The starting design is a minibinder that lays two helices against a mostly helical patch of ClpS, an adapter protein of the ATP-dependent Clp protease.

Target sequence: MPQNKKSQKSDSGMGVDLLDKEKSKNKIQKPSKYQVIYYNDDFTPMDLVTISLCHFFHHSVEKATKITLDIHEKEKGIAGGPYSKEIADTKTLKVVQFFRRAGFPLLAKAEKVE

Starting design: GEEDEEDDEAEKEFFDAMEEAIEEFEERLEKRGHLSKKEKKRKFKEFVEDLIEFFRKFLPGRKKGKRFGAEDIKEAFEEFLEKVLKQ

Computed backbone of the complex, before any changes:
């Protein structure tokens, strides 16, 4: 019985280099790295965003201010990272809880770093 | 430099004060077992409103029209802590 890892008739053949060596990937992949992203909204005060970046991610006020402006201008920005998935998830949860307790809808997510 | 070193020191004091205020308030709020979850949330909202106002008044580099030295920030921080930690 042929192994299931044999490359079936590959649809494109583009992955030949990957196929001849990486298709039998039993290797443990490197742990994915994650970053915490803040998303802009119209209700959360920019100064509170800056405060949270200092508090949760230990940025200087100057750096936190720049990130805050970036979020405002680009609709989102990197609050911190890279982290393991567990650390990024924990920080994201703490951030969201902080803003919700304060009455603001700021969205934060842990997102994979490419 | 001109006043870059004084601005750095004031910024560091402000940052330290802000971190201390957040940590101490959260710690005290957790320890007040007689408060319901709703009351804790309300107090946290009030704390955040005060923190934002404090930040706006004393943010280093934003007070160009009004000078706040390290001593002014220290006094304001002590008043802020007293208000938020009174209960």
């Amino acid at each position: 019985m042929p192994q299931n890892k044999k490359s079936q008739k590959s649809d494109s053949g583009m992955g030949v280099d990957l196929l001849d060596k990486e298709k039998s990937k039993n290797k443990i992949q490197k742990p994915s790295k994650y970053q915490v992203i803040y998303y802009n909204d119209d209700f959360t005060p920019m100064d509170l965003v800056t405060i949270s970046l200092c508090h949760f991610f230990h940025h200087s006020v100057e750096k936190a201010t720049k990130i805050t402006l970036d979020i405002h201008e680009k609709e989102k920005g990197i609050a911190g990272g890279p982290y393991s998935k567990e650390i990024a998830d924990t920080k994201t949860l703490k951030v969201v809880q902080f803003f919700r307790r304060a009455g603001f809808p700021l969205l934060a997510k842990a997102e994979k770093v490419e | 430099g001109e006043e870059d070193e004084e601005d750095d020191e004031a910024e560091k004091e402000f940052f330290d004060a802000m971190e201390e205020a957040i940590e101490e308030f959260e710690e005290r709020l957790e320890k007040r077992g007689h408060l319901s979850k709703k009351e804790k949330k309300r107090k946290f909202k009030e704390f955040v409103e005060d923190l934002i106002e404090f930040f706006r008044k004393f943010l280093p580099g934003r007070k160009k029209g009004k000078r706040f030295g390290a001593e002014d920030i220290k006094e304001a921080f002590e008043e802020f802590l007293e208000k938020v930690l009174k209960q």

On the binder's first helix, E11, F15, M18, E19 and I22 reach target I51, C54, H55 and V61. On the second, F44, K45, V48, L51, I52 and F55 cover a largely nonpolar stretch from target P45 to I51 and from F98 to A102, while R56 forms a salt bridge with target D47. All structures and binding outcomes here are computed, not measured.

Is binding impaired by D8→L, at a first-helix position with no steady target contact?

Prediction: Not at all; it's enhanced, and the substitution is kept. L8 makes no steady contact either, but binder M18 gains target H55. Leucine suits helices better than aspartate, so the benefit may be indirect.

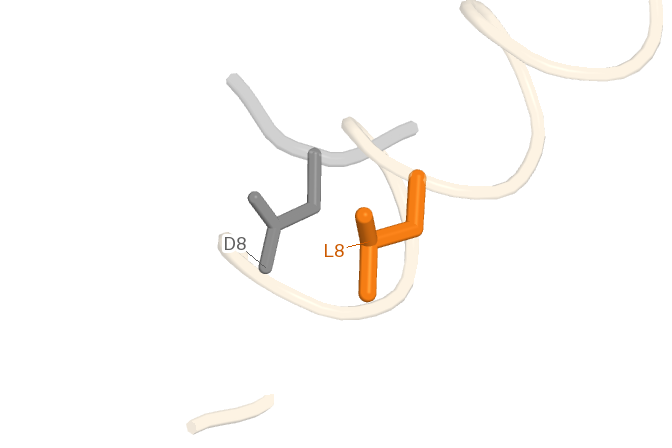
D8→L, with no target residue near enough to draw; close-ups show old side chains in gray, new ones in orange and target residues in blue. These views use one predicted model apiece and draw its polar contacts as dashes; the description keeps to bonds found in a majority of the models.

With E11→K and F44→Y, is binding tightened or loosened? E11 touches target V61, and F44 lies against target F98, R101 and A102.

Prediction: Greatly loosened, by the look of it. The candidate has no reliable placement. Either the reversed charge or a hydroxyl in a nonpolar contact could be responsible.

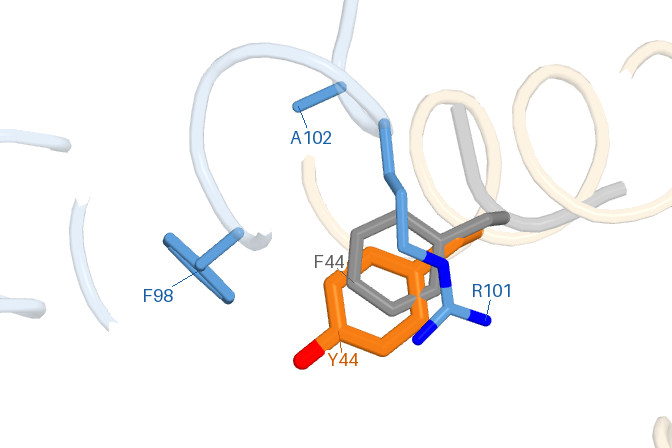
F44→Y, overlaid on the earlier pose, with target F98, R101 and A102.

What is the expected affinity change for K45→R, where the second-helix lysine touches target A102?

Prediction: A decrease. R45 keeps A102 and adds target F104, so the contacts do not explain the loss.

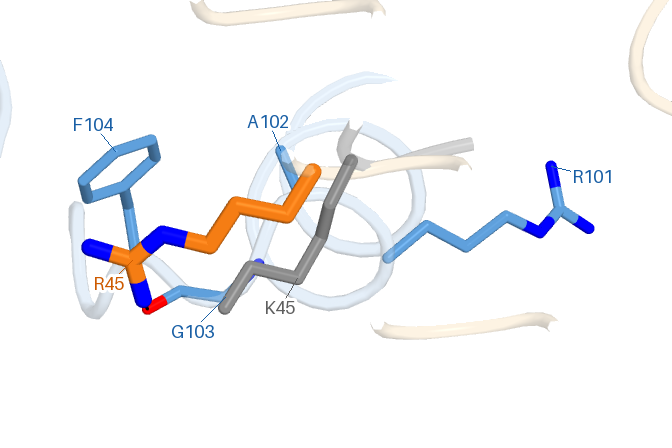
K45→R with target R101, A102, G103 and F104.

Do F55→A and R56→L make this a better binder? F55 rests on target D47, T50 and I51, and R56 pairs with D47.

Prediction: No, a much worse one, with no dependable pose. The candidate gives up both a broad aromatic surface and a salt bridge, and either loss might matter.

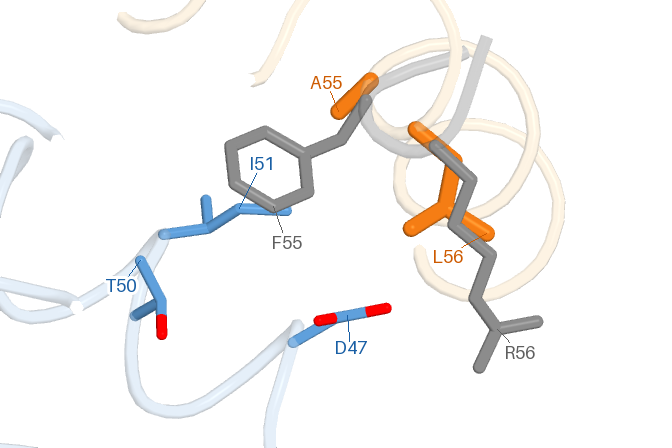
F55→A and R56→L with target D47, T50 and I51.

Assuming a candidate with K41→I and F44→P were built, would it beat the best design so far? Both second-helix residues touch target R101, and F44 also meets F98 and A102.

Prediction: Probably not; it would fall far short, and its position on the target is uncertain. Proline removes the ring and tends to disrupt helices, though the isoleucine may share the blame.

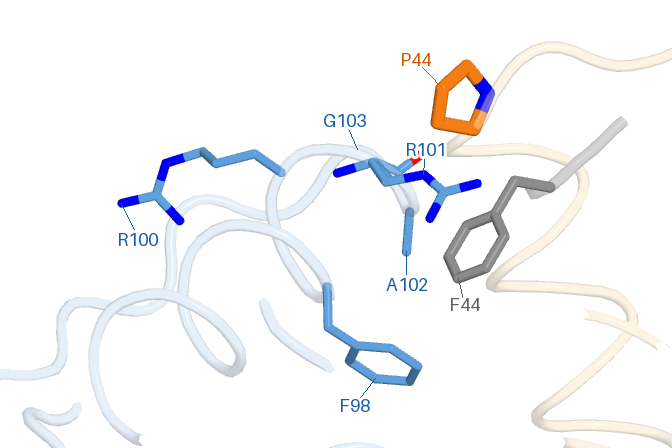
F44→P, overlaid on the earlier pose, with target F98 and R100 through G103.

How do I22→Y and K41→Q compare with the best design so far? I22 touches target H55, and K41 touches target R101.

Prediction: The candidate probably outperforms it by a wide margin, and both substitutions carry forward. Y22 keeps H55, while Q41 hydrogen-bonds to the backbone of target R100 and R101. Binder V48 gains target F98, and binder F55 gains target V61. A neutral amide plausibly suits these arginines better than lysine does, but neither substitution is tested alone.

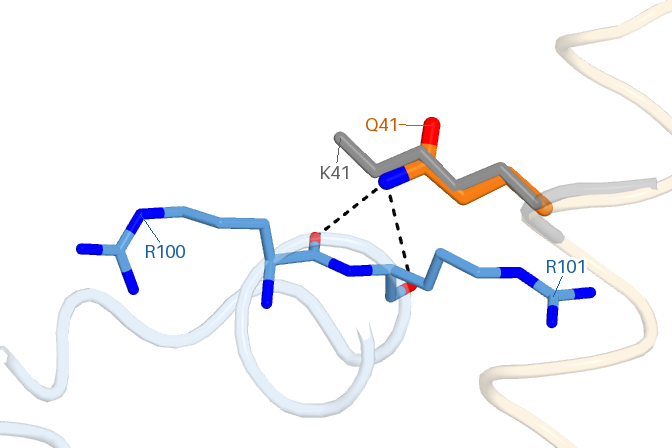
K41→Q with target R100 and R101.

Is binding impaired by R56→L alone, which replaces the salt-bridge partner of target D47?

Prediction: No, it's preserved, and R56 stays. L56 touches D47 without the charge pairing, and binder F55 loses D47. The bridge seems dispensable, which points toward F55→A as the trouble in the earlier pair.

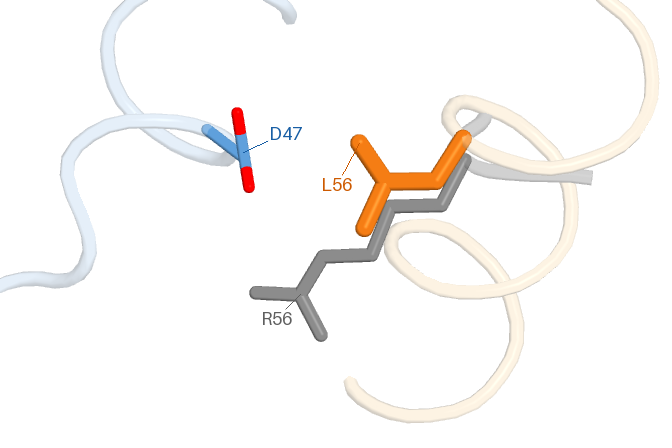
R56→L with target D47.

With E11→M and L51→M, is binding tightened or loosened? E11 touches target V61 and hydrogen-bonds to its backbone, while binder L51 sits against target I51.

Prediction: Sharply loosened. M11 still touches V61 but cannot make that bond, and M51 has no steady contact. The binder shifts, gaining some contacts while its F44 loses target F98 and its Q41 loses the bond to target R101. Either replaced residue may help hold the helices in place.

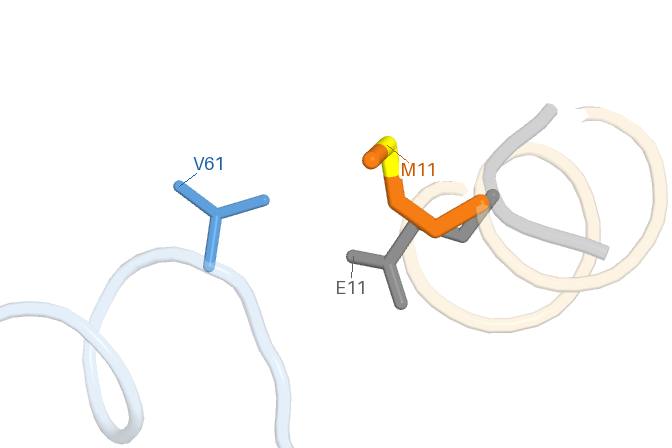
E11→M with target V61, the old binder overlaid on the new pose.

What is the expected affinity change for F44→Q with F55→Y? F44 covers target F98, R101 and A102, and F55 covers target D47, T50, I51 and V61.

Prediction: A large decrease, with no trustworthy pose. Both substitutions bring polar groups into broad contacts, where burying them is probably costly.

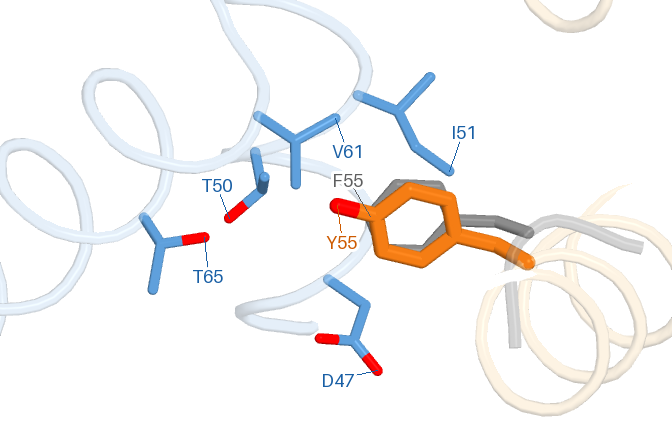
F55→Y with target D47, T50, I51, V61 and T65.

Do Y22→W and L51→K make this a better binder? They replace residues touching target H55 and I51, respectively.

Prediction: No, a far worse one, whose placement is unresolved. Lysine puts a charge against nonpolar target I51 and tryptophan may crowd its site, but the effects cannot be separated.

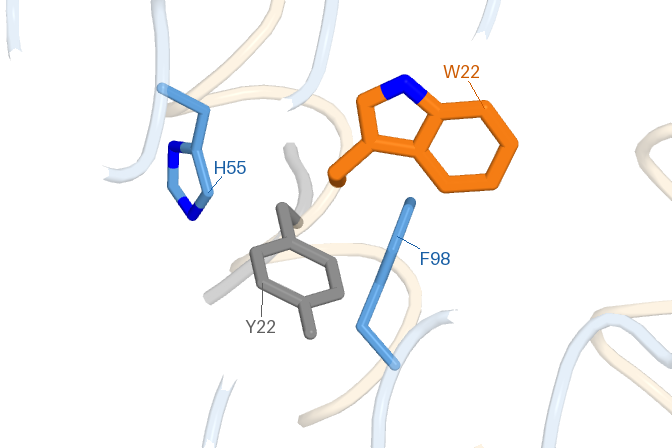
Y22→W, overlaid on the earlier pose, with target H55 and F98.

If built, would R62→L beat the best design so far? This second-helix arginine has no steady target contact.

Prediction: Probably not; it would fall short. L62 has no steady contact either, leaving the decline unexplained.

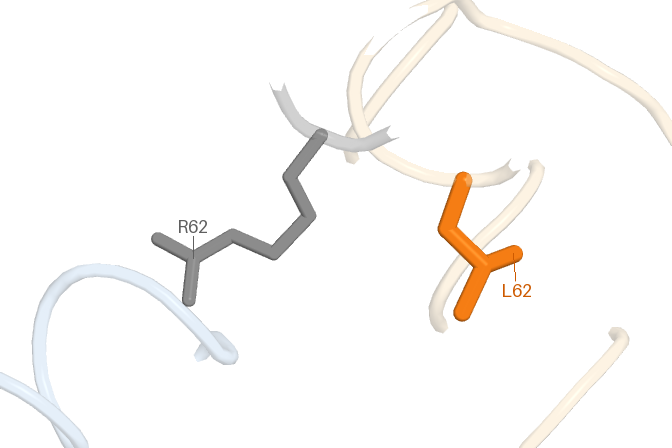
R62→L, the old binder overlaid on the new pose, with no target residue near enough to draw.

How do E26→R and R62→K compare with the best design so far? First-helix E26 forms a salt bridge with target R101, while R62 has no lasting target partner.

Prediction: The candidate probably underperforms it badly and cannot be placed with confidence. Turning an attraction to R101 into a repulsion is a plausible cause, though not isolated.

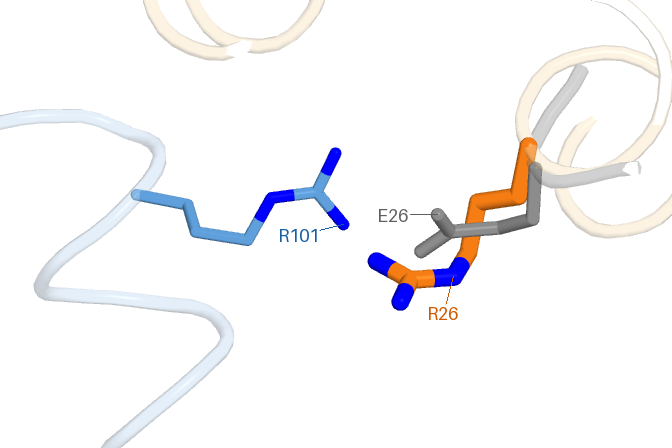
E26→R, overlaid on the earlier pose, with target R101.

Is binding impaired by Y22→L with R62→L? Y22 lies against target H55, and R62 makes no steady contact.

Prediction: Not at all; it's enhanced, and both substitutions are kept. L22 only grazes H55, L62 stays clear of the target, and binder V48 loses target F98. Since R62→L alone fares worse, the gain probably comes from L22 or the combination, for reasons the contacts do not reveal.

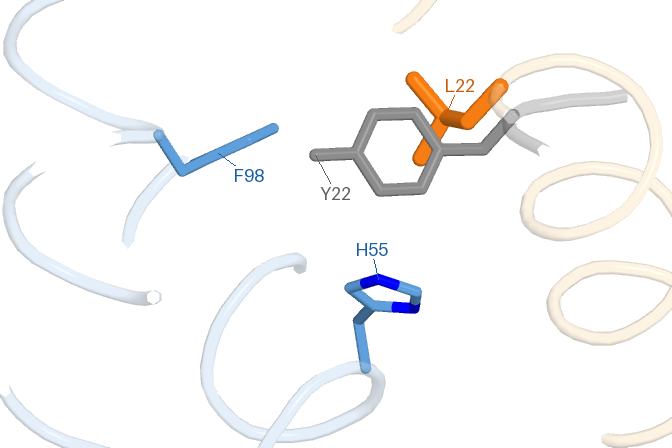
Y22→L with target H55 and F98.

With L22→V and L29→F, is binding tightened or loosened? These first-helix leucines just brush target H55 and R101, respectively.

Prediction: Much loosened, by the look of it, with no convincing pose. Valine is a poorer helix former and phenylalanine needs more room, so either might disturb the binder's own packing.

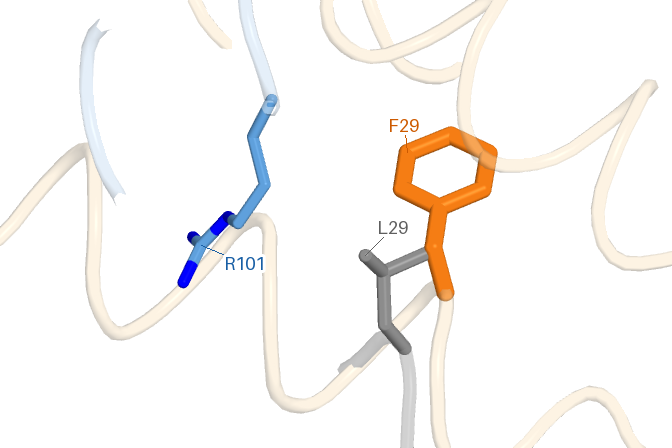
L29→F with target R101.

What is the expected affinity change for E11→D? The glutamate touches target V61 and hydrogen-bonds to its backbone.

Prediction: A large decrease. D11 keeps the bond but loses the nonpolar contact. Binder E19 gains a hydrogen bond to target H55 and binder L62 reaches V61, yet binder L51 loses target I51 and binder F55 loses V61. Charge alone seems insufficient here; glutamate's extra length probably matters too.

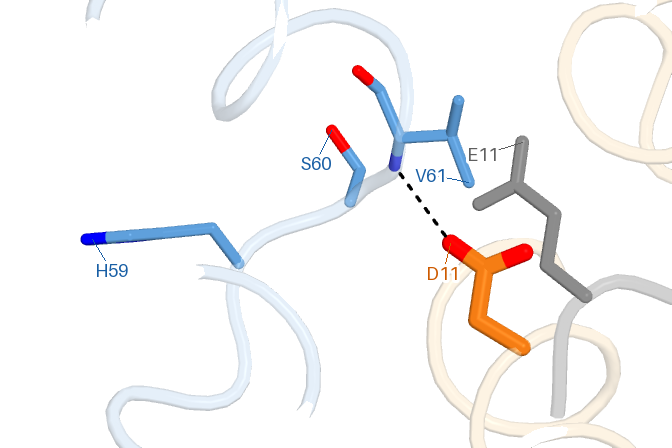
E11→D with target H59, S60 and V61.

Do F15→Y and M18→N make this a better binder? F15 meets target I51 and C54, and M18 meets target I51 and H55.

Prediction: No, a much worse one, lacking a reliable pose. Both add polarity around target I51, which likely prefers nonpolar partners.

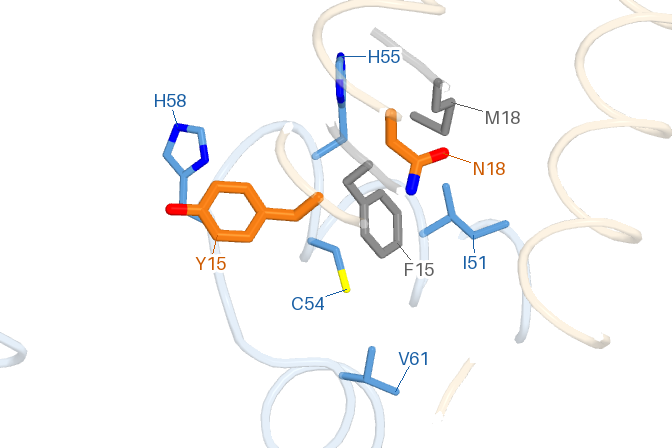
F15→Y and M18→N with target I51, C54, H55, H58 and V61.

If built, would E49→D beat the best design so far? This second-helix glutamate has no steady target contact.

Prediction: Probably not; they'd be even, and E49 stays. D49 keeps the charge and likewise makes no steady contact.

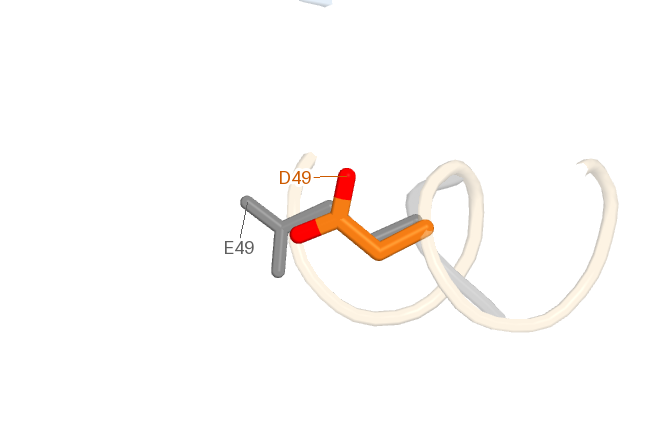
E49→D, with no target residue near enough to draw.

How does R67→Y, at a loop position without steady target contact, compare with the best design so far?

Prediction: It probably matches it, and R67 stays. Y67 also finds no steady partner, so the position seems to contribute little.

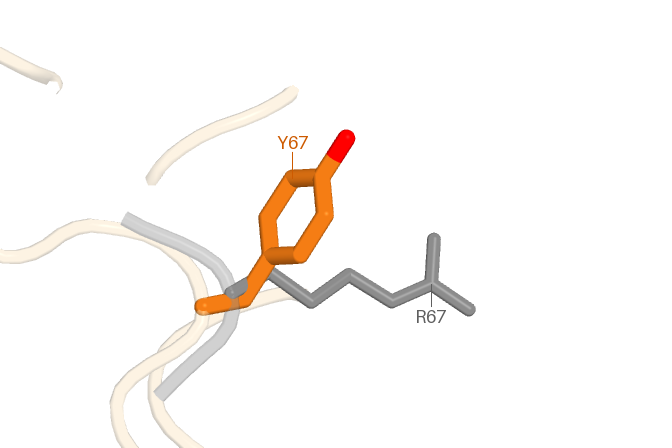
R67→Y, with no target residue near enough to draw.

The best design overall carries D8→L, I22→L, K41→Q and R62→L. It is predicted to bind far better than the start, with a confidently modelled interface.

Final design: GEEDEEDLEAEKEFFDAMEEALEEFEERLEKRGHLSKKEKQRKFKEFVEDLIEFFRKFLPGLKKGKRFGAEDIKEAFEEFLEKVLKQ

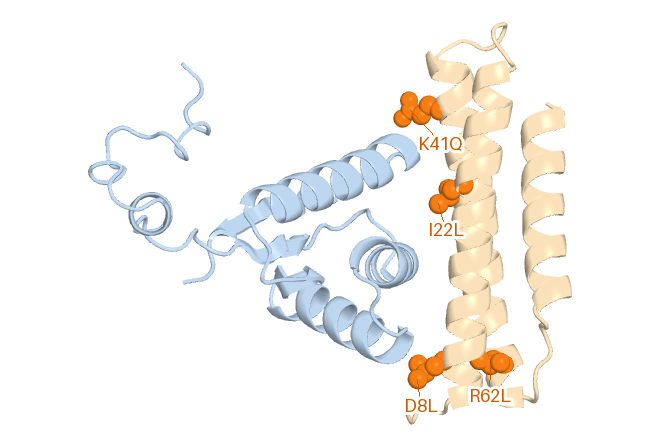
The final complex, with the target pale blue, the binder pale orange and side chains that differ from the start as orange spheres.

The predictions favor a nonpolar center: binder F15, M18, L51 and F55 around target I51, V48 and I52 against target L48, and F44 against target F98, R101 and A102. At the edges they favor glutamate at binder position 11 for target V61, glutamate at 26 for target R101, glutamine at 41 for the backbone of target R100, and lysine over arginine at 45. Leucine suits binder position 8 and, in combination, 22 and 62, while the salt bridge to target D47 appears optional. They disfavor shortening binder E11, placing positive charge opposite target R101, and putting polar groups, alanine or proline in the nonpolar center, though most of these warnings rest on paired substitutions.